Biochemist: The target is ornithine carbamoyltransferase, possibly just one domain of it: MDCVMCGLANGVEPDAVYFADDDIVAVTPLRKMSRVHYVLLPREHIDDLPTLLRDHPKLAAKIMQRAAEIATERKIDATGYRLVWNFGPDTKQRIPHPHLHLLGGQRMTDTLA

The starting binder is an antibody Fv: VH: QVQLVQSGAEVKKPGASVKVSCKASGYTFTEKNIHWVRQAPGQGLEWMGYINPYTGNTKYNEKFKGKATMTSDTSASTAYMELSSLRSDDTAVYYCARKGDKVGYLAYWGQGTTVTVSS VL: DIVMTQSPSTLSASVGDRVTITCKASQSINYFLAWYQQKPGKAPKLLISDVSELLSGVPSRFSGSGSGTEFTLTISSLQPDDFATYFCQQNYDYPFTFGQGTKLEIK

Folding the sequences together gives this model.
Amino acid sequence: MDCVMCGLANGVEPDAVYFADDDIVAVTPLRKMSRVHYVLLPREHIDDLPTLLRDHPKLAAKIMQRAAEIATERKIDATGYRLVWNFGPDTKQRIPHPHLHLLGGQRMTDTLA
Amino acid sequence: QVQLVQSGAEVKKPGASVKVSCKASGYTFTEKNIHWVRQAPGQGLEWMGYINPYTGNTKYNEKFKGKATMTSDTSASTAYMELSSLRSDDTAVYYCARKGDKVGYLAYWGQGTTVTVSS
Amino acid sequence: DIVMTQSPSTLSASVGDRVTITCKASQSINYFLAWYQQKPGKAPKLLISDVSELLSGVPSRFSGSGSGTEFTLTISSLQPDDFATYFCQQNYDYPFTFGQGTKLEIK
Repeated sequence: MDCVMCGLANGVEPDAVYFADDDIVAVTPLRKMSRVHYVLLPREHIDDLPTLLRDHPKLAAKIMQRAAEIATERKIDATGYRLVWNFGPDTKQRIPHPHLHLLGGQRMTDTLA
Repeated sequence: QVQLVQSGAEVKKPGASVKVSCKASGYTFTEKNIHWVRQAPGQGLEWMGYINPYTGNTKYNEKFKGKATMTSDTSASTAYMELSSLRSDDTAVYYCARKGDKVGYLAYWGQGTTVTVSS
Repeated sequence: DIVMTQSPSTLSASVGDRVTITCKASQSINYFLAWYQQKPGKAPKLLISDVSELLSGVPSRFSGSGSGTEFTLTISSLQPDDFATYFCQQNYDYPFTFGQGTKLEIK
């Protein structure tokens, strides 16, 4: 399997899948960083976040819209949540396939970095 | 409706093997892992592992590696667990189970298969 | 392995009582805890996911709380249908592990 995120999007870890449609998969990470933590990604392989934003801007927006809908389903819309995209080595990104973290369900610190 | 139906009770002698089946219905069989859970008489529950029916990949609780072998047949929507070299302390009820659709825990369970190992 | 320890092992109570069952984890499991109910001869039934989220069809008299290492299941007004054995389970790390069980008996 050449791309770990493509594997996740296509059934390698089916128990991790919270939501899937033709375009987007949301998965529960093995190590959650907050009580509510999902990773949303395009089902199609896309090389990196700059490529997603440049060549697939409607899909990028759709991923963030889906994250907000999931936040409402998990009842963290009123208490708040963070959406985080990581790109590049200073973020400790390991996997270039773009993926969005949805984090919430607990008090978070002001530390963004 | 999601349903998991297991094969019937088995009585075996030490050293034998047994293969328990778990037939799934009411959903697309390859969309979720099938987990196996053991309950010895008067005891609690032990997670044994799972099989991914789409890829065939398995994950075992280390305690049961070499004892249990999990397989599936996607054309029959059926998962299997084979226990080898049976001993009397393998006597238990064995359940298959599946996580819920949006729930990260085992929401759907088979009825259980009692395996009795006696000399 | 993460050890889940329940207390008490057996609890005797009457219809209408408020009962509480405790589950302690050997290390922090954050919110990755579920509660199951099991009646004799039956498979376990998932009641509560992620500490406090009741599954559909579970009566509102059941509630869960806690985080980290200590968790509770509460039944606010015990009904005859609630006499069963209860298990907590963590899915924070492999292998997934259950508590040893709490048998809730009628007094």

Where does it sit?

Structural biologist: Every structure and effect on binding here comes from computation, not experiment. Numbering is sequential along each chain. VH covers the target's Gly11 to Asp15, with VH Asn33 and His35 hydrogen-bonding to that aspartate. VL faces a basic patch, where VL Asp50 pairs with target Lys32, and VL Glu53 with target Arg35 and Arg74. This design is our first template, the running best against which each variant is judged.

Biochemist: Is VH His35Arg with VL Asn30Gln a stronger binder, a weaker one, or no change?

Structural biologist: Much weaker, by prediction. VH His35 hydrogen-bonds to target Asp15, while VL Asn30 only grazes target Lys32. The variant cannot be placed reliably, so its contacts are unknown. Arginine may be too long for the histidine's space, but the blame cannot be assigned.

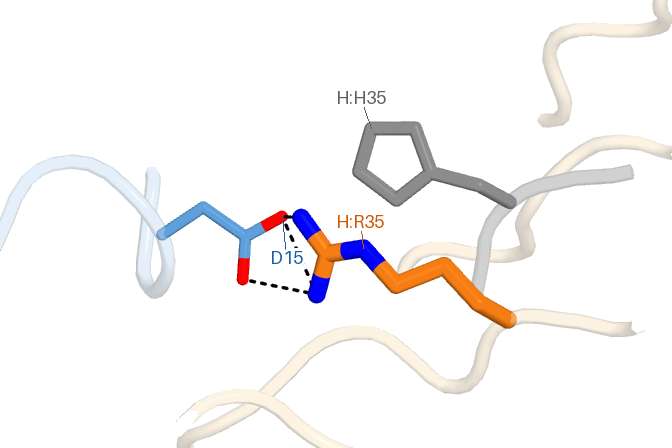
VH His35Arg beside target Asp15, with the old side chain gray, the new one orange and the target blue. Each close-up shows one of several predicted models, with close polar atoms joined by dashes; the description keeps to bonds found in a majority of the models.

Biochemist: I only have budget for improvements. Does VL Phe32Asn qualify?

Structural biologist: It qualifies; predicted binding goes up. The phenylalanine rests against target Lys32, whereas asparagine hydrogen-bonds to the backbone of target Leu30. Neighboring VL Tyr31 also gains contact with target Ser34 and Gln106, including a hydrogen bond to the latter. A small amide seems to suit this loop's available backbone. This becomes the template.

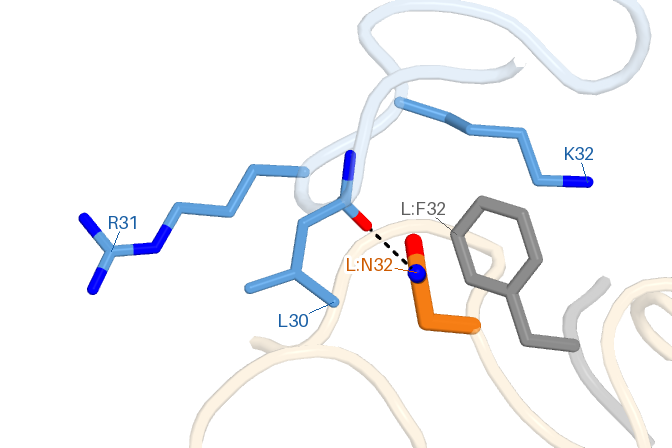
VL Phe32Asn with target Leu30, Arg31 and Lys32.

Biochemist: What happens with VL Asp50Thr plus VL Tyr92Leu?

Structural biologist: Binding is expected to fall sharply. Threonine lies against target Arg35 but gives up the salt bridge to target Lys32, and VL Tyr31 and Asn32 lose their hydrogen bonds. Leucine keeps the tyrosine's contact with target Arg31, so I suspect the missing charge, though this pair doesn't isolate it.

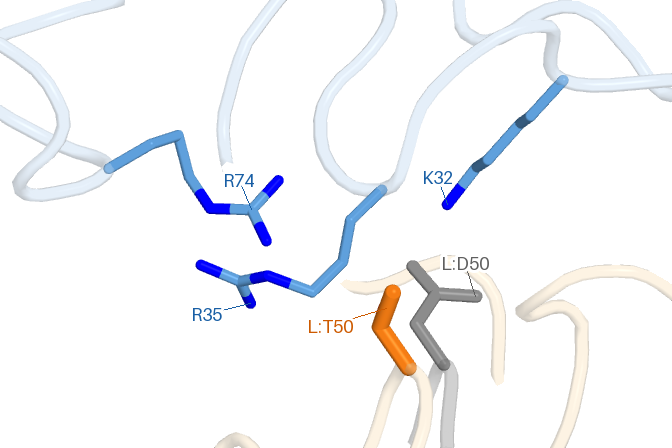
VL Asp50Thr with target Lys32, Arg35 and Arg74.

Biochemist: Is VL Asn32Met with VL Glu53Gln tolerated without loss of affinity?

Structural biologist: No, modelled affinity is lost. Methionine drops the hydrogen bond to the target's Leu30 backbone. Glutamine resembles glutamate in shape but is neutral, so the salt bridges to target Arg35 and Arg74 disappear. Either loss could matter.

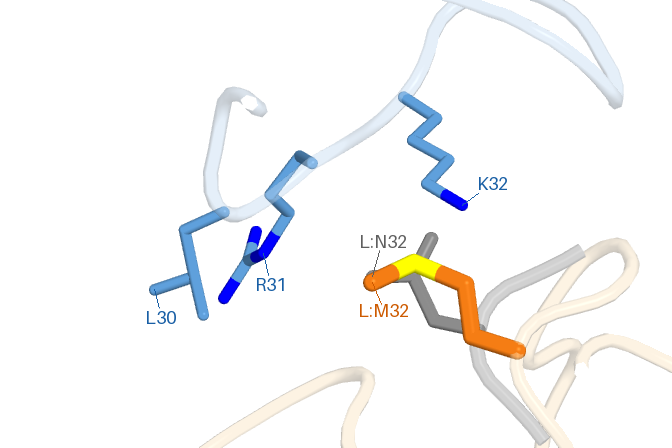
VL Asn32Met with target Leu30, Arg31 and Lys32.

Biochemist: Assume VH Glu31Tyr and VL Asn32Leu are introduced. Does binding drop?

Structural biologist: Yes, it's predicted to drop steeply. Either residue at VH 31 merely brushes target Pro14. Leucine leans on target Lys32, but its side chain cannot replace asparagine's hydrogen bond. VL Tyr92 gains a bond to target Arg31, while VL Tyr31 loses its own to target Gln106. That fits a polar preference at VL 32 without proving it.

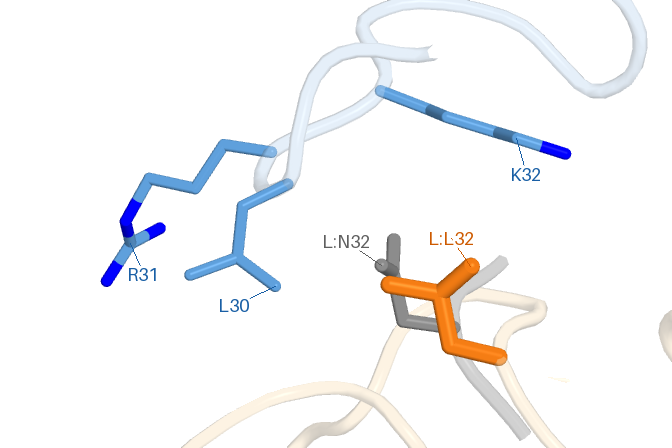
VL Asn32Leu with target Leu30, Arg31 and Lys32.

Biochemist: Is VH Asn33Trp with VL Asn30Arg likely to hurt the interaction?

Structural biologist: Yes, it's expected to hurt. Tryptophan keeps the backbone hydrogen bond to target Asp15 but loses the side-chain one. Arginine trades a bond to the target's Lys32 backbone for contact with target Met33. VH Lys99 gains a salt bridge to target Asp15, apparently too little to make up for the short amides.

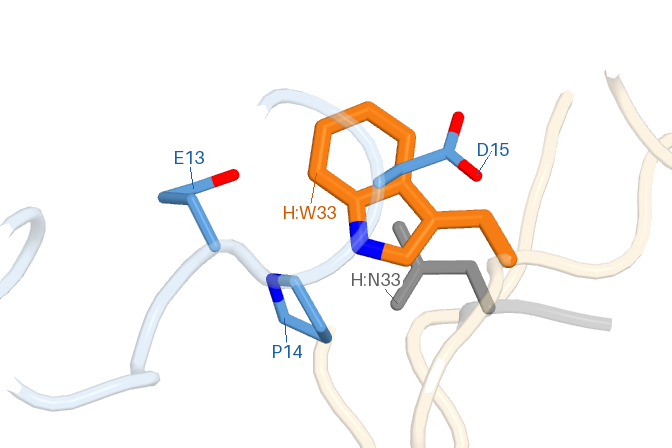
VH Asn33Trp with target Glu13, Pro14 and Asp15.

Biochemist: Sort VL Tyr92Phe: stronger, weaker, or no change?

Structural biologist: Essentially no predicted change, so the template stays. Both rings lie against target Arg31, suggesting that the hydroxyl adds little.

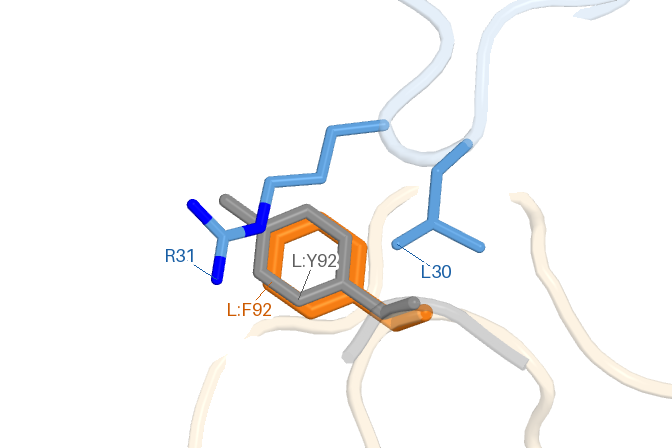
VL Tyr92Phe with target Leu30 and Arg31.

Biochemist: Does VL Ser52Tyr earn a place in my budget?

Structural biologist: It doesn't; computed binding is flat. Serine hardly reaches target Arg35, and tyrosine settles against it. Meanwhile VL Tyr31 loses its contact with target Ser34 and its bond to target Gln106, so gain and loss may cancel.

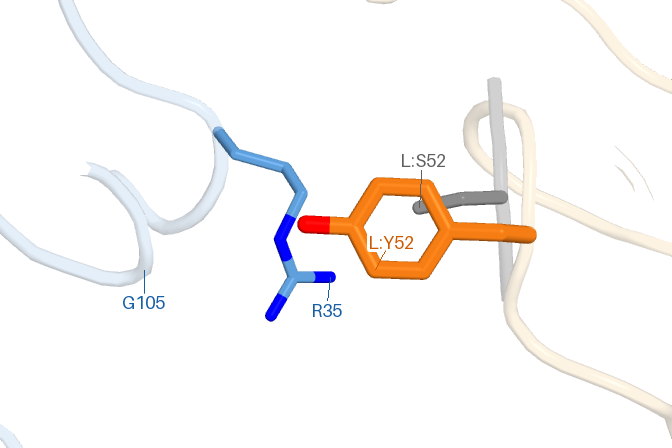
VL Ser52Tyr with target Arg35 and Gly105.

Biochemist: What happens to binding with VH His35Tyr and VL Tyr92Glu?

Structural biologist: It's predicted to go down. The local contacts don't explain that: the new tyrosine still hydrogen-bonds to target Asp15, and glutamate adds a salt bridge to target Arg31. However, VH Asn33 loses contact with target Pro14, and VH Asn52 its bond to target Gly11. Perhaps the larger ring displaces its neighbors.

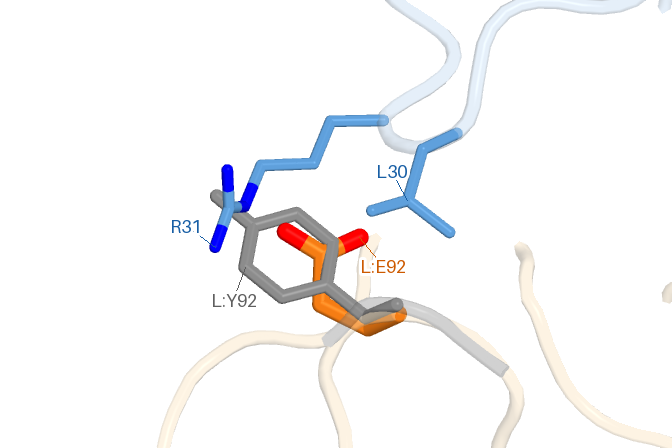
VL Tyr92Glu with target Leu30 and Arg31.

Biochemist: Are VL Asn91Trp and VL Tyr92Gln tolerated together?

Structural biologist: Yes, with predicted affinity about unchanged, and neither is kept. Despite its bulk, tryptophan only skims target Leu30, as asparagine does. Glutamine loosens the contact with target Arg31, and VL Asp93 loses its salt bridge there, while VL Asn30 gains packing against target Lys32. Why the losses cost so little is unclear.

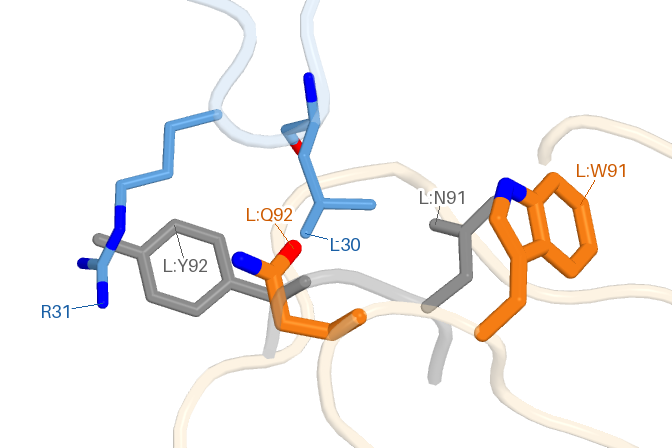
VL Tyr92Gln and Asn91Trp with target Leu30 and Arg31.

Biochemist: Suppose VL Asp50Tyr goes in alone. Does binding drop?

Structural biologist: Yes, it's predicted to drop. Tyrosine still touches target Lys32 but cannot form the salt bridge, and VL Tyr31 and Asn32 again lose their hydrogen bonds. Together with the threonine variant, this suggests that the carboxylate both matches the lysine's charge and helps seat the neighboring loop.

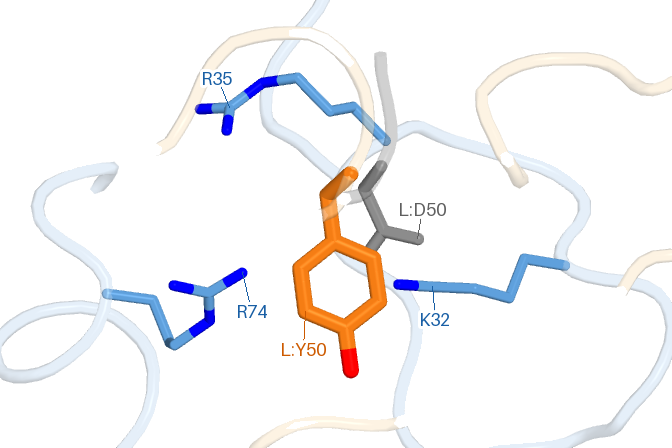
VL Asp50Tyr with target Lys32, Arg35 and Arg74.

Biochemist: Would VH Tyr54Gln with VH Thr55Asn hurt?

Structural biologist: No, it's expected to help. The ring's packing against target Gly11 gives way to light contacts, glutamine near target Asn10 and Gly11 and asparagine near target Val12. VH Tyr50 gains a hydrogen bond to target Glu13, though VH Asn52 and VL Tyr31 each lose one. The contacts don't clearly explain the gain, and both substitutions enter the template.

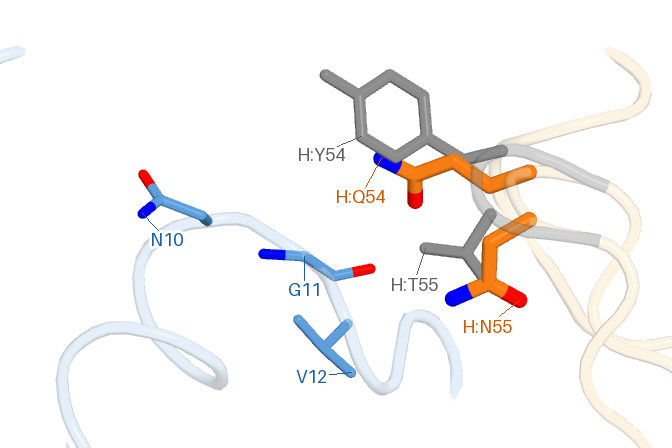
VH Tyr54Gln and Thr55Asn with target Asn10, Gly11 and Val12.

Biochemist: Which bin takes VH Lys99Arg with VL Asp93Gly: stronger, weaker, or no change?

Structural biologist: Far weaker, as modelled. Arginine keeps lysine's contact with target Asp15 and adds bonds to the backbone of target Asp15 and Val17. But glycine removes the salt bridge to target Arg31, and VH Lys102 lets go of target Tyr18 and Glu73. Although VH Asp101 and Val103 gain contacts too, the rearranged loop apparently fails to repay those losses.

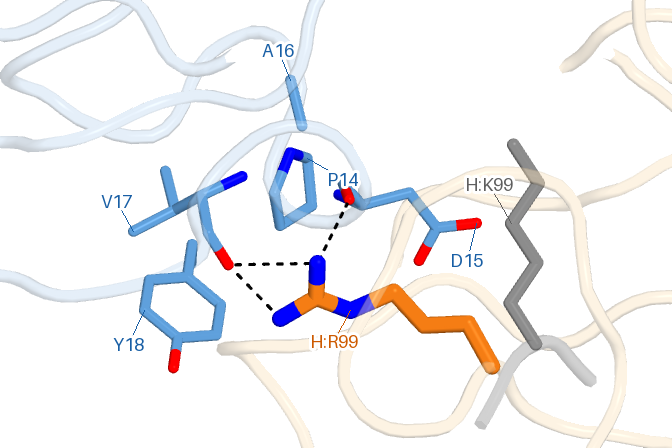
VH Lys99Arg with target Pro14 through Tyr18.

Biochemist: Does VL Tyr92Phe with VL Tyr94Arg qualify as an improvement?

Structural biologist: It doesn't; predicted binding stays level. Phenylalanine remains against target Arg31 and adds a backbone-to-backbone hydrogen bond. Arginine exchanges packing against target Leu30 for a salt bridge to target Glu13, plausibly an even trade.

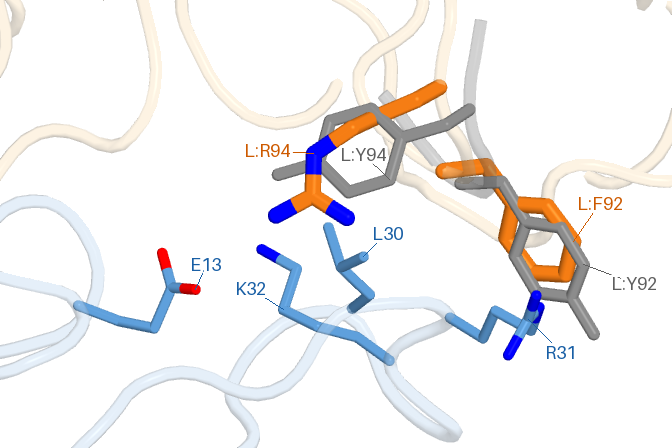
VL Tyr92Phe and Tyr94Arg with target Glu13, Leu30, Arg31 and Lys32.

Biochemist: What happens with VH Gly104Pro and VL Asn91Ile?

Structural biologist: Binding is predicted to go up, and this becomes the template. Glycine has no consistent target contact, while proline lightly touches target Thr28 and Lys32. Isoleucine, like asparagine, only grazes target Leu30, and VH Lys102 loses its salt bridge to target Glu73. Contacts don't account for the gain. Proline might stiffen its loop in a useful shape, but neither substitution appears alone.

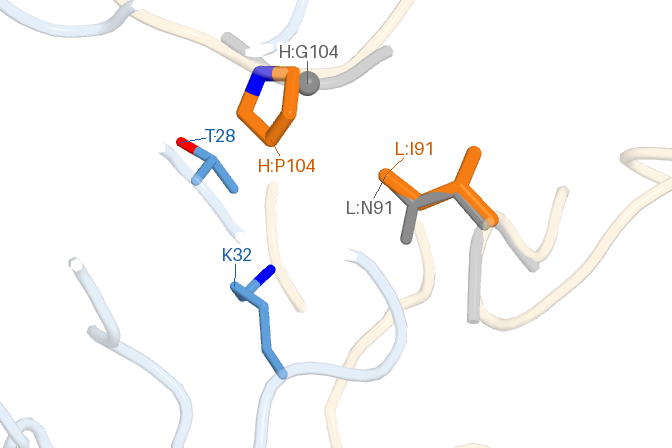
VH Gly104Pro and VL Asn91Ile with target Thr28 and Lys32.

Biochemist: Is VH Lys32Leu tolerated without loss of affinity?

Structural biologist: No, computed affinity falls. Lysine brushes target Pro14, Asp15 and Val17, and leucine just the first two. Such faint contacts explain little, though losing a positive charge near the aspartate could weaken longer-range attraction.

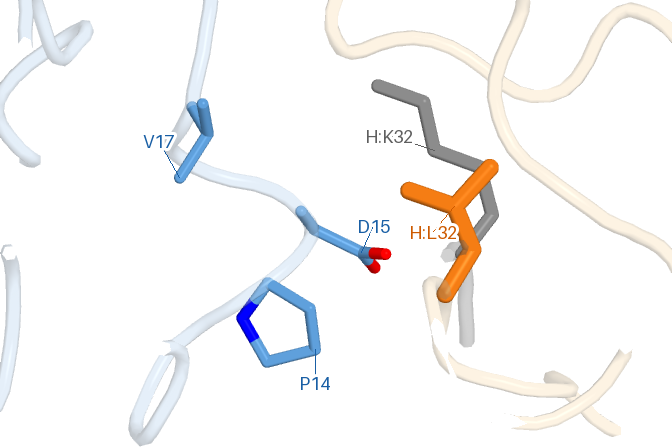
VH Lys32Leu with target Pro14, Asp15 and Val17.

Biochemist: Which design comes out best overall?

Structural biologist: The one carrying VH Tyr54Gln, Thr55Asn and Gly104Pro with VL Phe32Asn and Asn91Ile. Its predicted binding is far better than the start's, and its interface is modelled with confidence. The sequence is: VH: QVQLVQSGAEVKKPGASVKVSCKASGYTFTEKNIHWVRQAPGQGLEWMGYINPQNGNTKYNEKFKGKATMTSDTSASTAYMELSSLRSDDTAVYYCARKGDKVPYLAYWGQGTTVTVSS VL: DIVMTQSPSTLSASVGDRVTITCKASQSINYNLAWYQQKPGKAPKLLISDVSELLSGVPSRFSGSGSGTEFTLTISSLQPDDFATYFCQQIYDYPFTFGQGTKLEIK

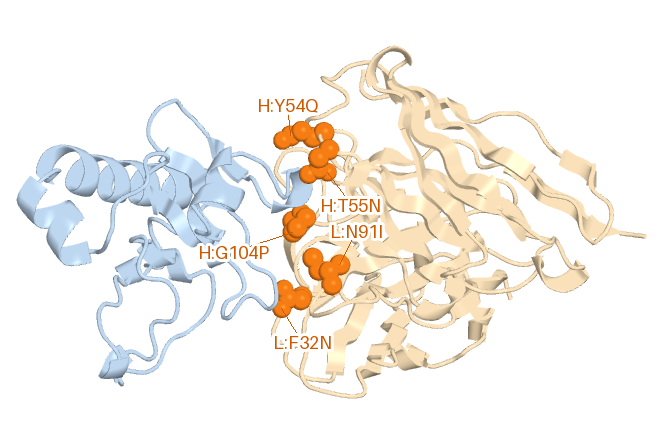
The final complex, with the target pale blue, the binder pale orange and side chains that differ from the start as orange spheres.

Biochemist: So what does this target want from a binder?

Structural biologist: The predictions favor compact hydrogen-bonding groups around target Asp15, namely VH Asn33 and His35, with lysines nearby at VH 32 and 99. Amides at VH 52 and 54 bond to the backbone of target Val12 and Gly11.

On the basic patch, they favor acids: VL Asp50 for target Lys32 and Arg74, VL Glu53 for target Arg35 and Arg74, and, less certainly, VL Asp93 for target Arg31. Small amides suit VL 30 and 32, both finally bonding to the target's Lys32 backbone. Aromatics at VL 92, 94 and 96 cover target Arg31 and Leu30, though the first two tolerate some change. VH Pro104 and VL Ile91 are favored as a pair.

The predictions argue against neutralizing VL 50, putting hydrophobic residues at VL 32 or placing leucine at VH 32. Paired variants also caution against enlarging the residues around target Asp15. An added contact is no guarantee of a gain, especially when neighbors lose theirs.